Biochemist: The target is a PqqD family protein from Bacteria candidate phyla: MNGNSIFIKKNKLTHRVQENAGMAFDTEKEILYEMNGIASEIFNQIDGKKTVGEIVDYFLSKYIGDKESITKDIYIQLHDFLKFGMIQFKDDFFQ

The starting nanobody, numbered sequentially, is: QVQLQESGGGLVQAGGSLRLSCAASGTWLYYHYSGWYRQAPGKEREFVAAITRRGLKAYADSVKGRFTISRDNAKNTVYLQMNSLKPEDTAVYYCAVLKEDDDTGESKIYWGQGTQVTVSS

Computed backbone of the complex, before any changes:
């Protein structure tokens, strides 16, 4: 994963936002995911079009804080989504 | 070396509650994925719940709304709160920690010894 990476959400995964939190359900694996408000916002930025760098830039423009810490947290969260199978690399989907 | 010690299992009536604990040593759970699996007699070990380094939680559909995973970083302990227990929840419950090597990207799963949960009807 680098700043040029593009992700898509896993097919058959639903996502709902309620009360500054997020819920996603993978109908294939039958797994319910719970995420906090920031994680849910990051998940909502994943559209198969934005690069990781563009997602980071969005959050850097929206939130006040240390730029390096914000960037690291976004990369960690994207890696967590990837590890749980909630997202995949766009190129892997079309293969 | 990573060591995981489960506790909190036992015998409980259907509809009851139990809280499982998994105390870790040799690593900090804050930096790793941790979770719970279970294995009933004659079945394969199945996923129950997991929590990531930043608190993303995952649950098997069979336990959603009844089980809650949490972590206490000060105690280096991961918990599974089990409510509305059913006989189908009877199994040995295993704590698991997934460590990723930052240099190689390789992952290793560490397991506890397991704790028995028996739910009587």
């Amino acid at each position: 994963m680098n700043g040029n990476s593009i992700f898509i959400k896993k097919n058959k995964l639903t996502h709902r936002v309620q009360e500054n939190a997020g819920m996603a359900f993978d109908t294939e694996k039958e797994i319910l995911y719970e995420m906090n408000g920031i994680a849910s916002e990051i998940f909502n930025q994943i559209d198969g079009k934005k690069t990781v760098g563009e997602i980071v830039d969005y959050f850097l423009s929206k939130y006040i804080g240390d730029k390096e810490s914000i960037t690291k947290d976004i990369y960690i969260q994207l890696h967590d989504f990837l590890k749980f199978g909630m997202i995949q690399f766009k190129d892997d989907f079309f293969q | 070396q990573v060591q995981l010690q489960e506790s909190g299992g036992g015998l409980v009536q259907a509809g009851g509650s139990l809280r499982l604990s998994c105390a870790a040593s040799g690593t900090w759970l804050y930096y790793h994925y941790s979770g719970w699996y279970r294995q009933a007699p004659g079945k394969e070990r199945e996923f129950v719940a997991a929590i990531t380094r930043r608190g993303l939680k995952a649950y098997a559909d069979s336990v959603k709304g009844r089980f809650t995973i949490s972590r206490d970083n000060a105690k280096n302990t991961v918990y599974l709160q089990m409510n509305s227990l059913k006989p189908e929840d009877t199994a040995v419950y295993y704590c698991a920690v997934l460590k990723e090597d930052d240099d190689t990207g390789e992952s290793k799963i560490y397991w506890g010894q397991g704790t028995q949960v028996t739910v009587s009807s």

Structural biologist: All structures and outcomes here are computed, and none has been confirmed by experiment.

Biochemist: The binder's Thr52, in CDR2, hydrogen-bonds to target Asp80 and packs against it and Phe84. What happens to binding with Thr52 to Ser?

Structural biologist: It likely goes up, making this mutant the reference. Serine keeps those contacts, while binder Arg54 gains a backbone hydrogen bond to target Asp80 and binder Leu98 reaches target Lys83. Shedding a methyl may let the loop settle closer.

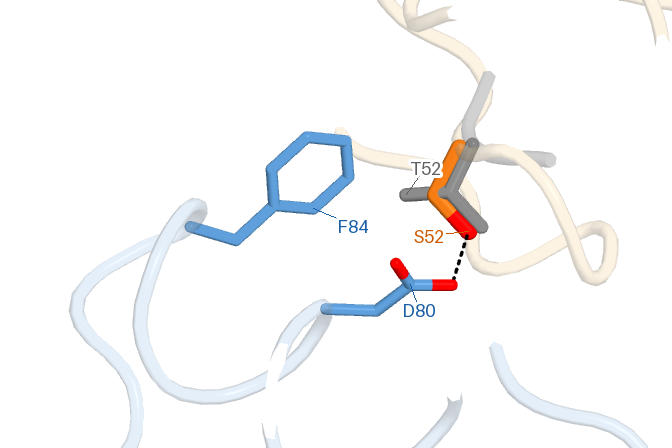
Thr52 to Ser beside target Asp80 and Phe84, with the old side chain gray, the new one orange and target residues blue. The close-ups each come from a single predicted structure, whose polar contacts are dashed; a bond that most other predictions lack is treated as absent in the text.

Biochemist: Arg54 also forms a salt bridge with target Asp73 and touches Ile76, while Ile109 in CDR3 has no steady contact. How do Arg54 to Gly and Ile109 to Asp affect binding?

Structural biologist: Predicted strength increases, and both are carried forward. Gly54 keeps only the backbone bond, Asp109 makes no lasting contact, and binder Arg53 loses its salt bridge to target Asp80. The contacts don't explain the gain.

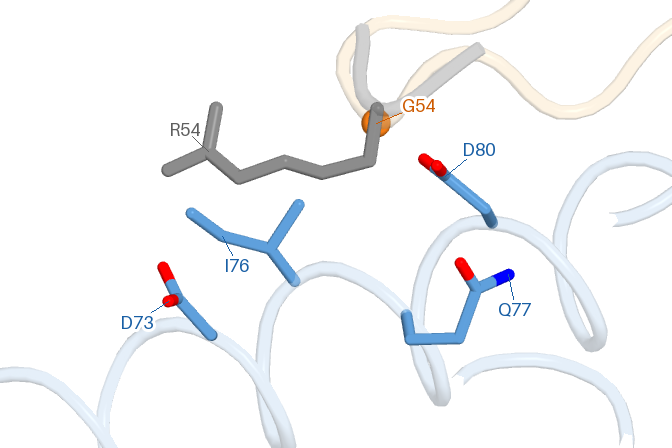
Arg54 to Gly near target Asp73, Ile76 and Asp80.

Biochemist: Ala50 touches target Phe84, Leu56 meets Met35, Asp80, Phe81, Phe84 and Met86, and Leu98 touches Lys83. Do Ala50 to Val, Leu56 to Ile and Leu98 to Phe make a better binder?

Structural biologist: Yes, predicted better, so all three join the reference. Val50 stays on target Phe84, Ile56 packs against target Tyr33, Phe81 and Phe84, and Phe98 loses contact. Branched aliphatic side chains may fit this aromatic patch well, though no mutation is isolated.

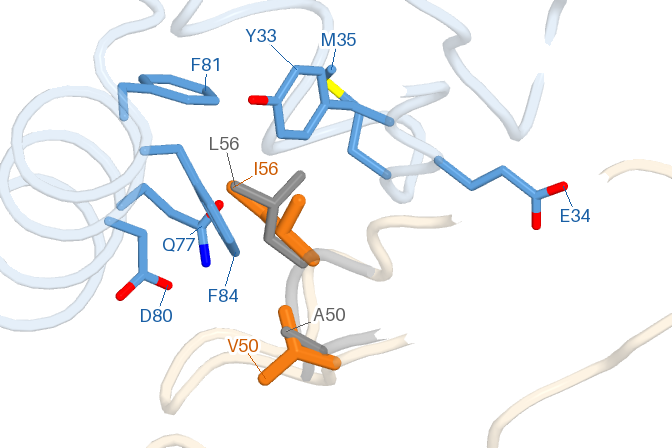
Leu56 to Ile and Ala50 to Val by target Tyr33, Phe81 and Phe84.

Biochemist: Tyr59 in CDR2 pairs its backbone with that of target Leu32. Would skipping Tyr59 to Asp mean missing a better binder?

Structural biologist: No, predicted binding declines sharply. The backbone bond survives, so it doesn't explain the drop. Perhaps the aromatic ring supports this pairing with the target's strand.

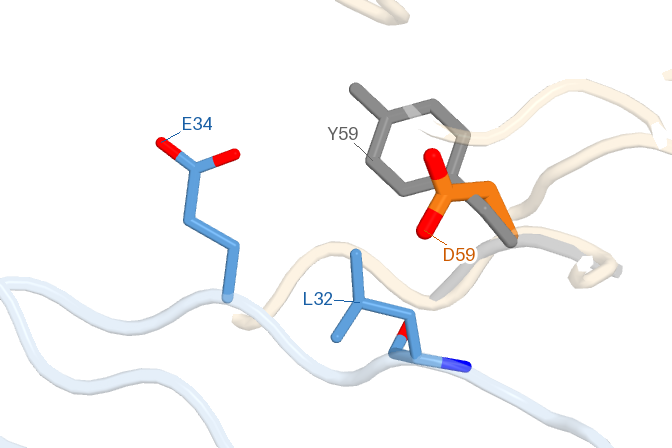
Tyr59 to Asp beside target Leu32 and Glu34.

Biochemist: Gly55 grazes target Glu34 and Asp80, Ile56 sits on the aromatic patch, and Tyr59 pairs with target Leu32. What happens with Gly55 to Ser, Ile56 to His and Tyr59 to Lys?

Structural biologist: Binding likely falls a long way. No reliable pose emerges, so the new contacts are unknown. A polar histidine may suit the hydrophobic patch poorly, but any of the three could be responsible.

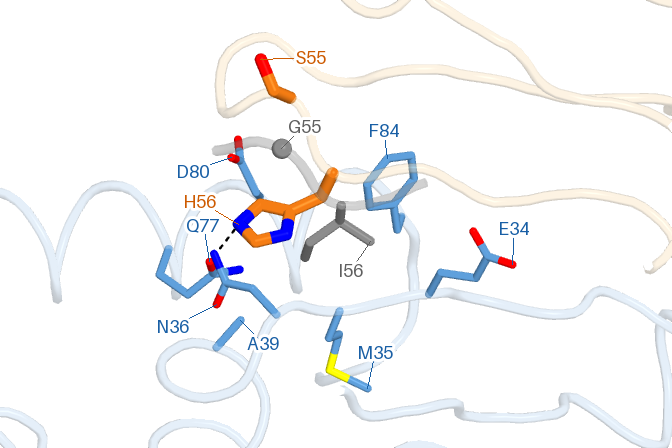
Ile56 to His and Gly55 to Ser near target Glu34, Asp80 and Phe84.

Biochemist: Ser52 hydrogen-bonds to target Asp80, with Ile56 on the aromatics nearby. What is the impact of Ser52 to Asn with Ile56 to Arg?

Structural biologist: Predicted binding weakens greatly, and the binder's placement is uncertain. Asparagine may crowd position 52, and burying arginine's charge among aromatics could be costly.

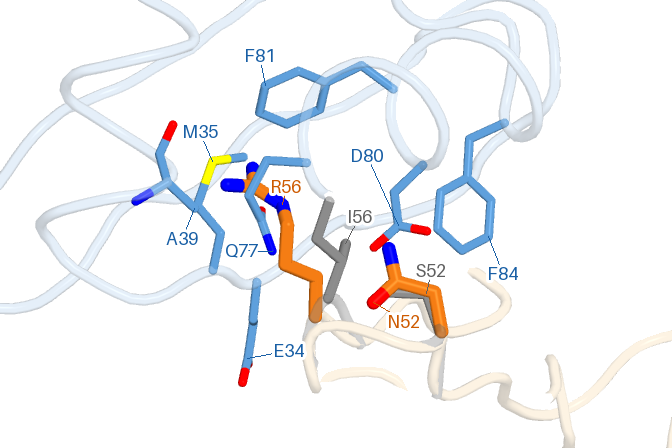
Ile56 to Arg and Ser52 to Asn, laid onto the earlier design's pose, near target Asp80, Phe81 and Phe84.

Biochemist: Lys57 and Tyr59 make backbone bonds to target Glu34 and Leu32, and Ser52 holds target Asp80. Is a mutant with Ser52 to Asn, Lys57 to Tyr and Tyr59 to Trp the better binder?

Structural biologist: No, predicted far worse, again without a dependable pose. Asn52 recurs, which makes it a suspect, but the two large rings could also disturb the strand pairing.

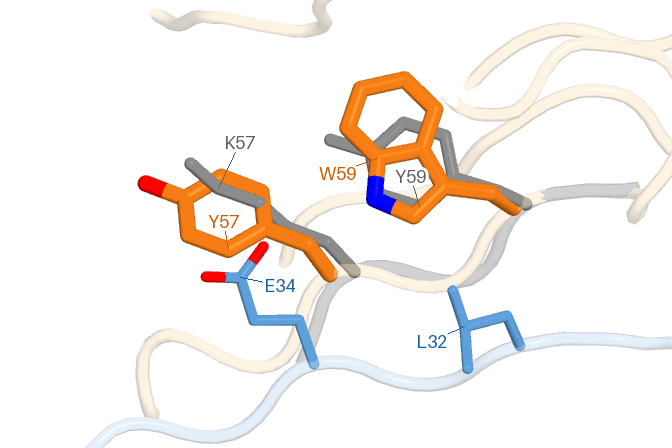
Tyr59 to Trp and Lys57 to Tyr along target Leu32 and Glu34.

Biochemist: Next to Ser52 and its bond to target Asp80, Arg53 rests on target Ile76, near the like-charged Lys72. Would I miss anything by dropping Ser52 to Tyr with Arg53 to Gln?

Structural biologist: No, expected binding is much weaker. Tyr52 packs against target Asp80 and Phe84 without the hydrogen bond, and Gln53 only brushes Asp80. The binder's Tyr33 loses its hold on Asp80 too, suggesting that the added bulk displaces its neighbors.

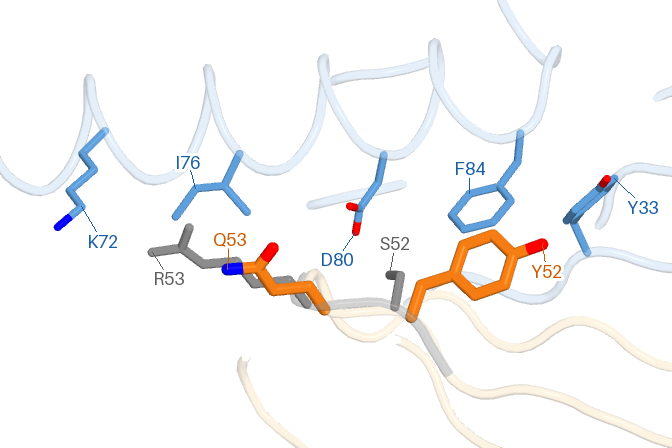
Ser52 to Tyr and Arg53 to Gln near target Ile76, Asp80 and Phe84.

Biochemist: The binder's Tyr33, in CDR1, hydrogen-bonds to target Asp80 and packs against it, Lys83 and Phe84. Ser107 in CDR3 has no steady partner. What do Tyr33 to Gln and Ser107 to Glu do to binding?

Structural biologist: It likely rises, and this becomes the reference. Gln33 touches only target Phe84, but Glu107 forms a salt bridge with target Lys83, and binder Glu100 gains a hydrogen bond to target His79. Those polar contacts may outweigh the lost ones, though the two mutations can't be separated.

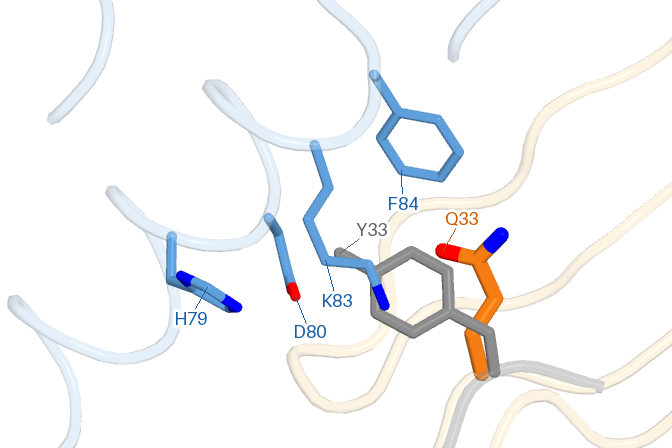
Tyr33 to Gln beside target Asp80, Lys83 and Phe84.

Biochemist: Ala58 lies against target Tyr33 and Phe84, and Glu100 has that bond to His79. How do Ala58 to Ser and Glu100 to Tyr affect binding?

Structural biologist: Predicted strength decreases greatly. Ser58 keeps the same neighbors, and Tyr100 merely packs against target His79. Either a hydroxyl in a hydrophobic spot or the lost hydrogen bond could account for it.

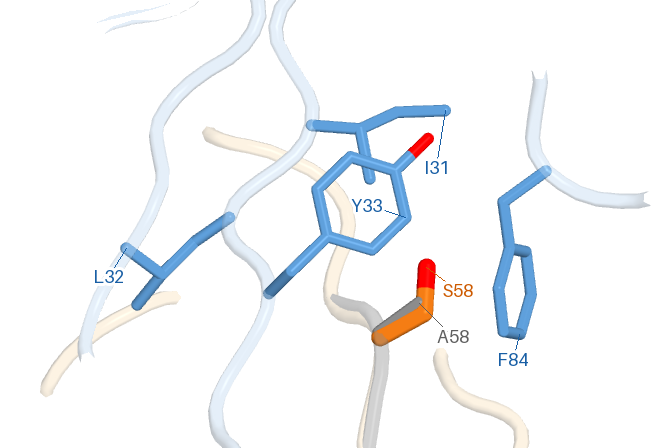
Ala58 to Ser beside target Tyr33 and Phe84.

Biochemist: In this reference, Ile56 also touches target Gln77, Tyr59 leans on Glu34, and Glu100 holds His79. Do Ile56 to Phe, Tyr59 to Lys and Glu100 to Leu give a better binder?

Structural biologist: No, predicted much worse, even though Phe56 reaches target Met35 and Met86 and Lys59 forms a salt bridge with Glu34. Leu100 loses contact, Ser52 loses its packing, and Gly54 loses a backbone bond to target Gln77. The ring may lever CDR2 off the target's helix.

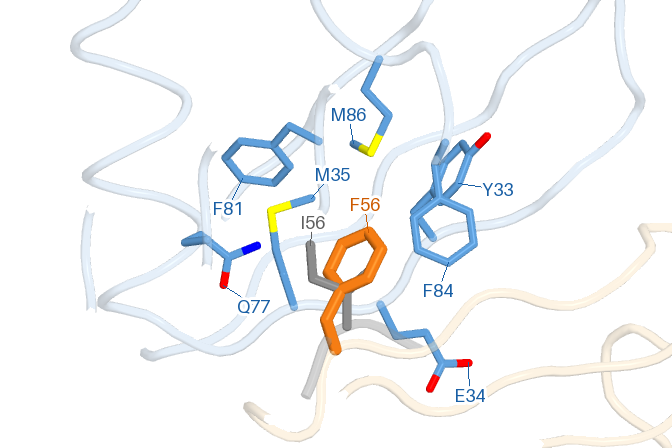
Ile56 to Phe among target Tyr33, Met35, Phe81 and Phe84.

Biochemist: Gly54's backbone bonds to target Gln77 and Asp80, Gly55 skims Glu34 and Asp80, and Glu100 bonds to His79. Is a mutant with Gly54 to Leu, Gly55 to Arg and Glu100 to Asp worth keeping on the panel?

Structural biologist: No, modelled binding drops steeply. Leu54 packs against target Ile76 and Gln77 without those backbone bonds, and Arg55 hardly reaches Glu34. Salt bridges from Asp100 to target Lys83 and Arg53 to target Asp80 don't compensate. Replacing both glycines may distort the turn.

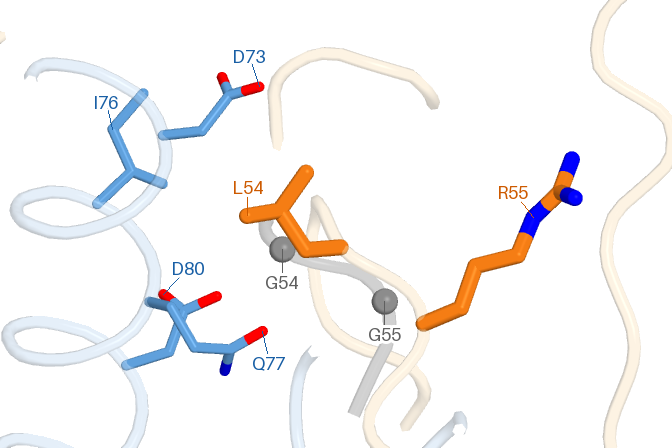
Gly54 to Leu and Gly55 to Arg near target Ile76, Gln77 and Asp80.

Biochemist: Ile56 covers the aromatic patch, while Lys57 and Tyr59 pair with the target's strand. What happens with Ile56 to Ser, Lys57 to Arg and Tyr59 to Glu?

Structural biologist: Binding likely goes far down, with no trustworthy pose. Serine may leave the patch uncovered, and Glu59 could repel target Glu34.

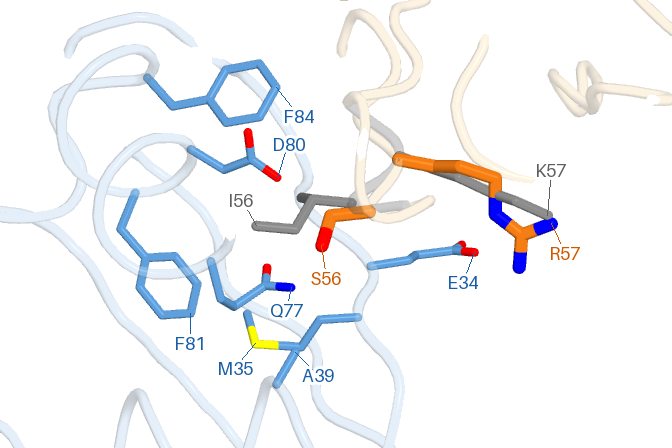
Ile56 to Ser and Lys57 to Arg, laid onto the earlier design's pose, near target Glu34, Phe81 and Phe84.

Biochemist: Ala58 touches target Tyr33 and Phe84, Tyr59 meets Leu32 and Glu34, and Glu100 meets His79. What is the impact of Ala58 to Leu, Tyr59 to Gly and Glu100 to Arg?

Structural biologist: Expected binding is far weaker, and the complex can't be placed with confidence. Leucine may be too big, glycine may loosen the strand, and arginine could repel target Lys83.

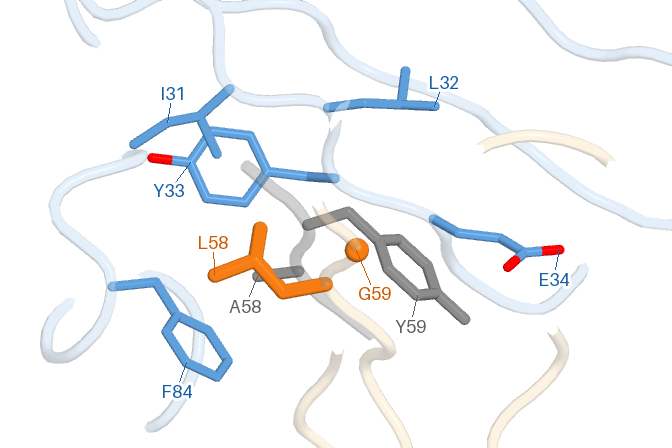
Ala58 to Leu and Tyr59 to Gly near target Leu32, Tyr33 and Phe84.

Biochemist: Ser52 bonds to target Asp80, and Ile56 packs against target Tyr33, Gln77, Phe81 and Phe84. Does Ser52 to Val with Ile56 to Leu bind better?

Structural biologist: No, predicted far worse. Val52 packs but has no hydroxyl for target Asp80, Leu56 resumes its earlier contacts, and Gly54 lets go of target Gln77. Earlier references tolerated Leu56, so I suspect the missing hydroxyl.

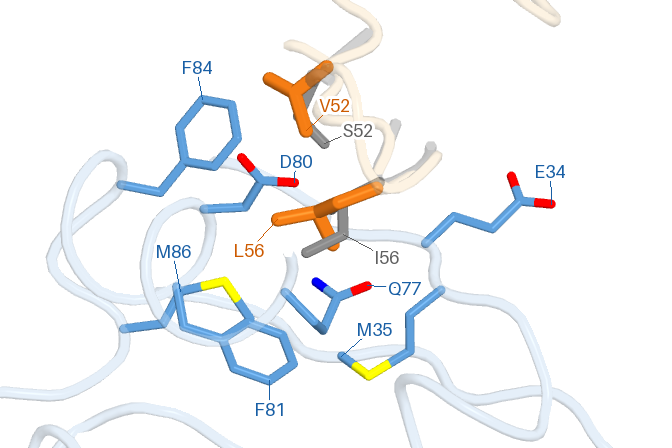
Ile56 to Leu and Ser52 to Val by target Met35, Asp80 and Phe84.

Biochemist: Arg53 sits on target Ile76 near Lys72, and Ile56 on the aromatics. If I drop Arg53 to Glu with Ile56 to Met, do I miss a better binder?

Structural biologist: No, predicted binding declines, though more moderately. Glu53 still touches target Ile76 but lies near the like-charged Asp80. Met56 extends to target Met35 and Met86, while Gly54 loses its bond to Gln77. Repulsion or a shifted loop could be the cause.

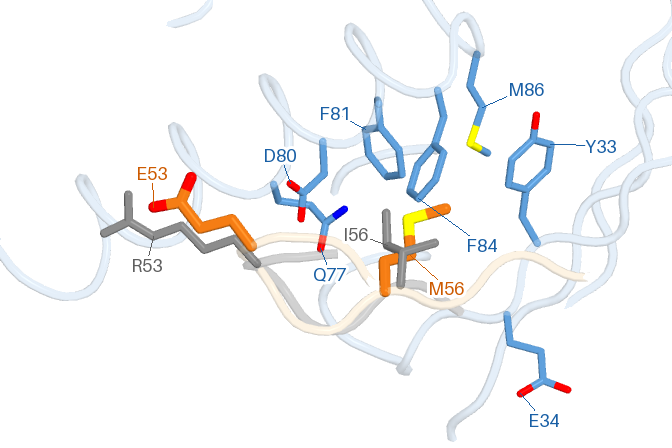
Ile56 to Met and Arg53 to Glu near target Tyr33, Asp80 and Phe84.

Biochemist: Which design comes out best overall?

Structural biologist: The reference carrying Gln33, Val50, Ser52, Gly54, Ile56, Phe98, Glu107 and Asp109. It has a confidently modelled interface and is predicted to bind far better than the start: QVQLQESGGGLVQAGGSLRLSCAASGTWLYYHQSGWYRQAPGKEREFVAVISRGGIKAYADSVKGRFTISRDNAKNTVYLQMNSLKPEDTAVYYCAVFKEDDDTGEEKDYWGQGTQVTVSS

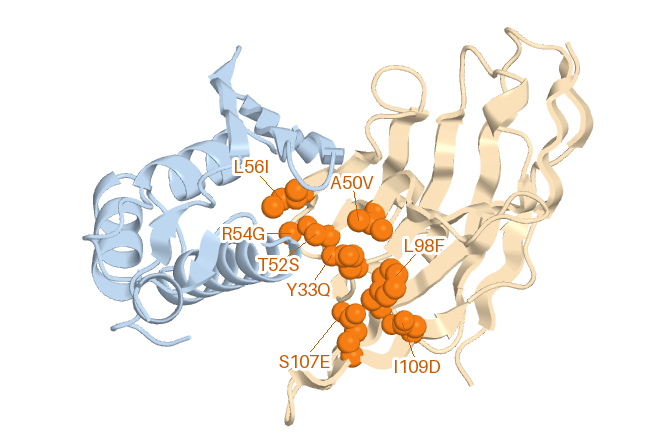
The whole final complex, with the target pale blue, the binder pale orange and side chains that differ from the start as orange spheres.

Biochemist: So what does this target want from a binder?

Structural biologist: The predictions favor a CDR2 that spans its strand and helix. Binder Val50, Ile56 and Ala58 supply compact hydrophobic side chains for the patch formed by target Tyr33, Phe81 and Phe84. Position 52 prefers a small hydroxyl for target Asp80, and Gly54 offers its backbone to Gln77 and Asp80. Binder Lys57, Tyr59 and Asp61 bond through their backbones to target Glu34, Leu32 and Glu30. In CDR3, glutamates at 100 and 107 suit target His79 and Lys83.

The predictions argue against bulk or a missing hydroxyl at 52, polar or oversized residues at 56 and 58, and replacing Tyr59, although only Tyr59 to Asp isolates one of those effects. Extra salt bridges bring no predicted gain in mutants that also loosen CDR2's fit.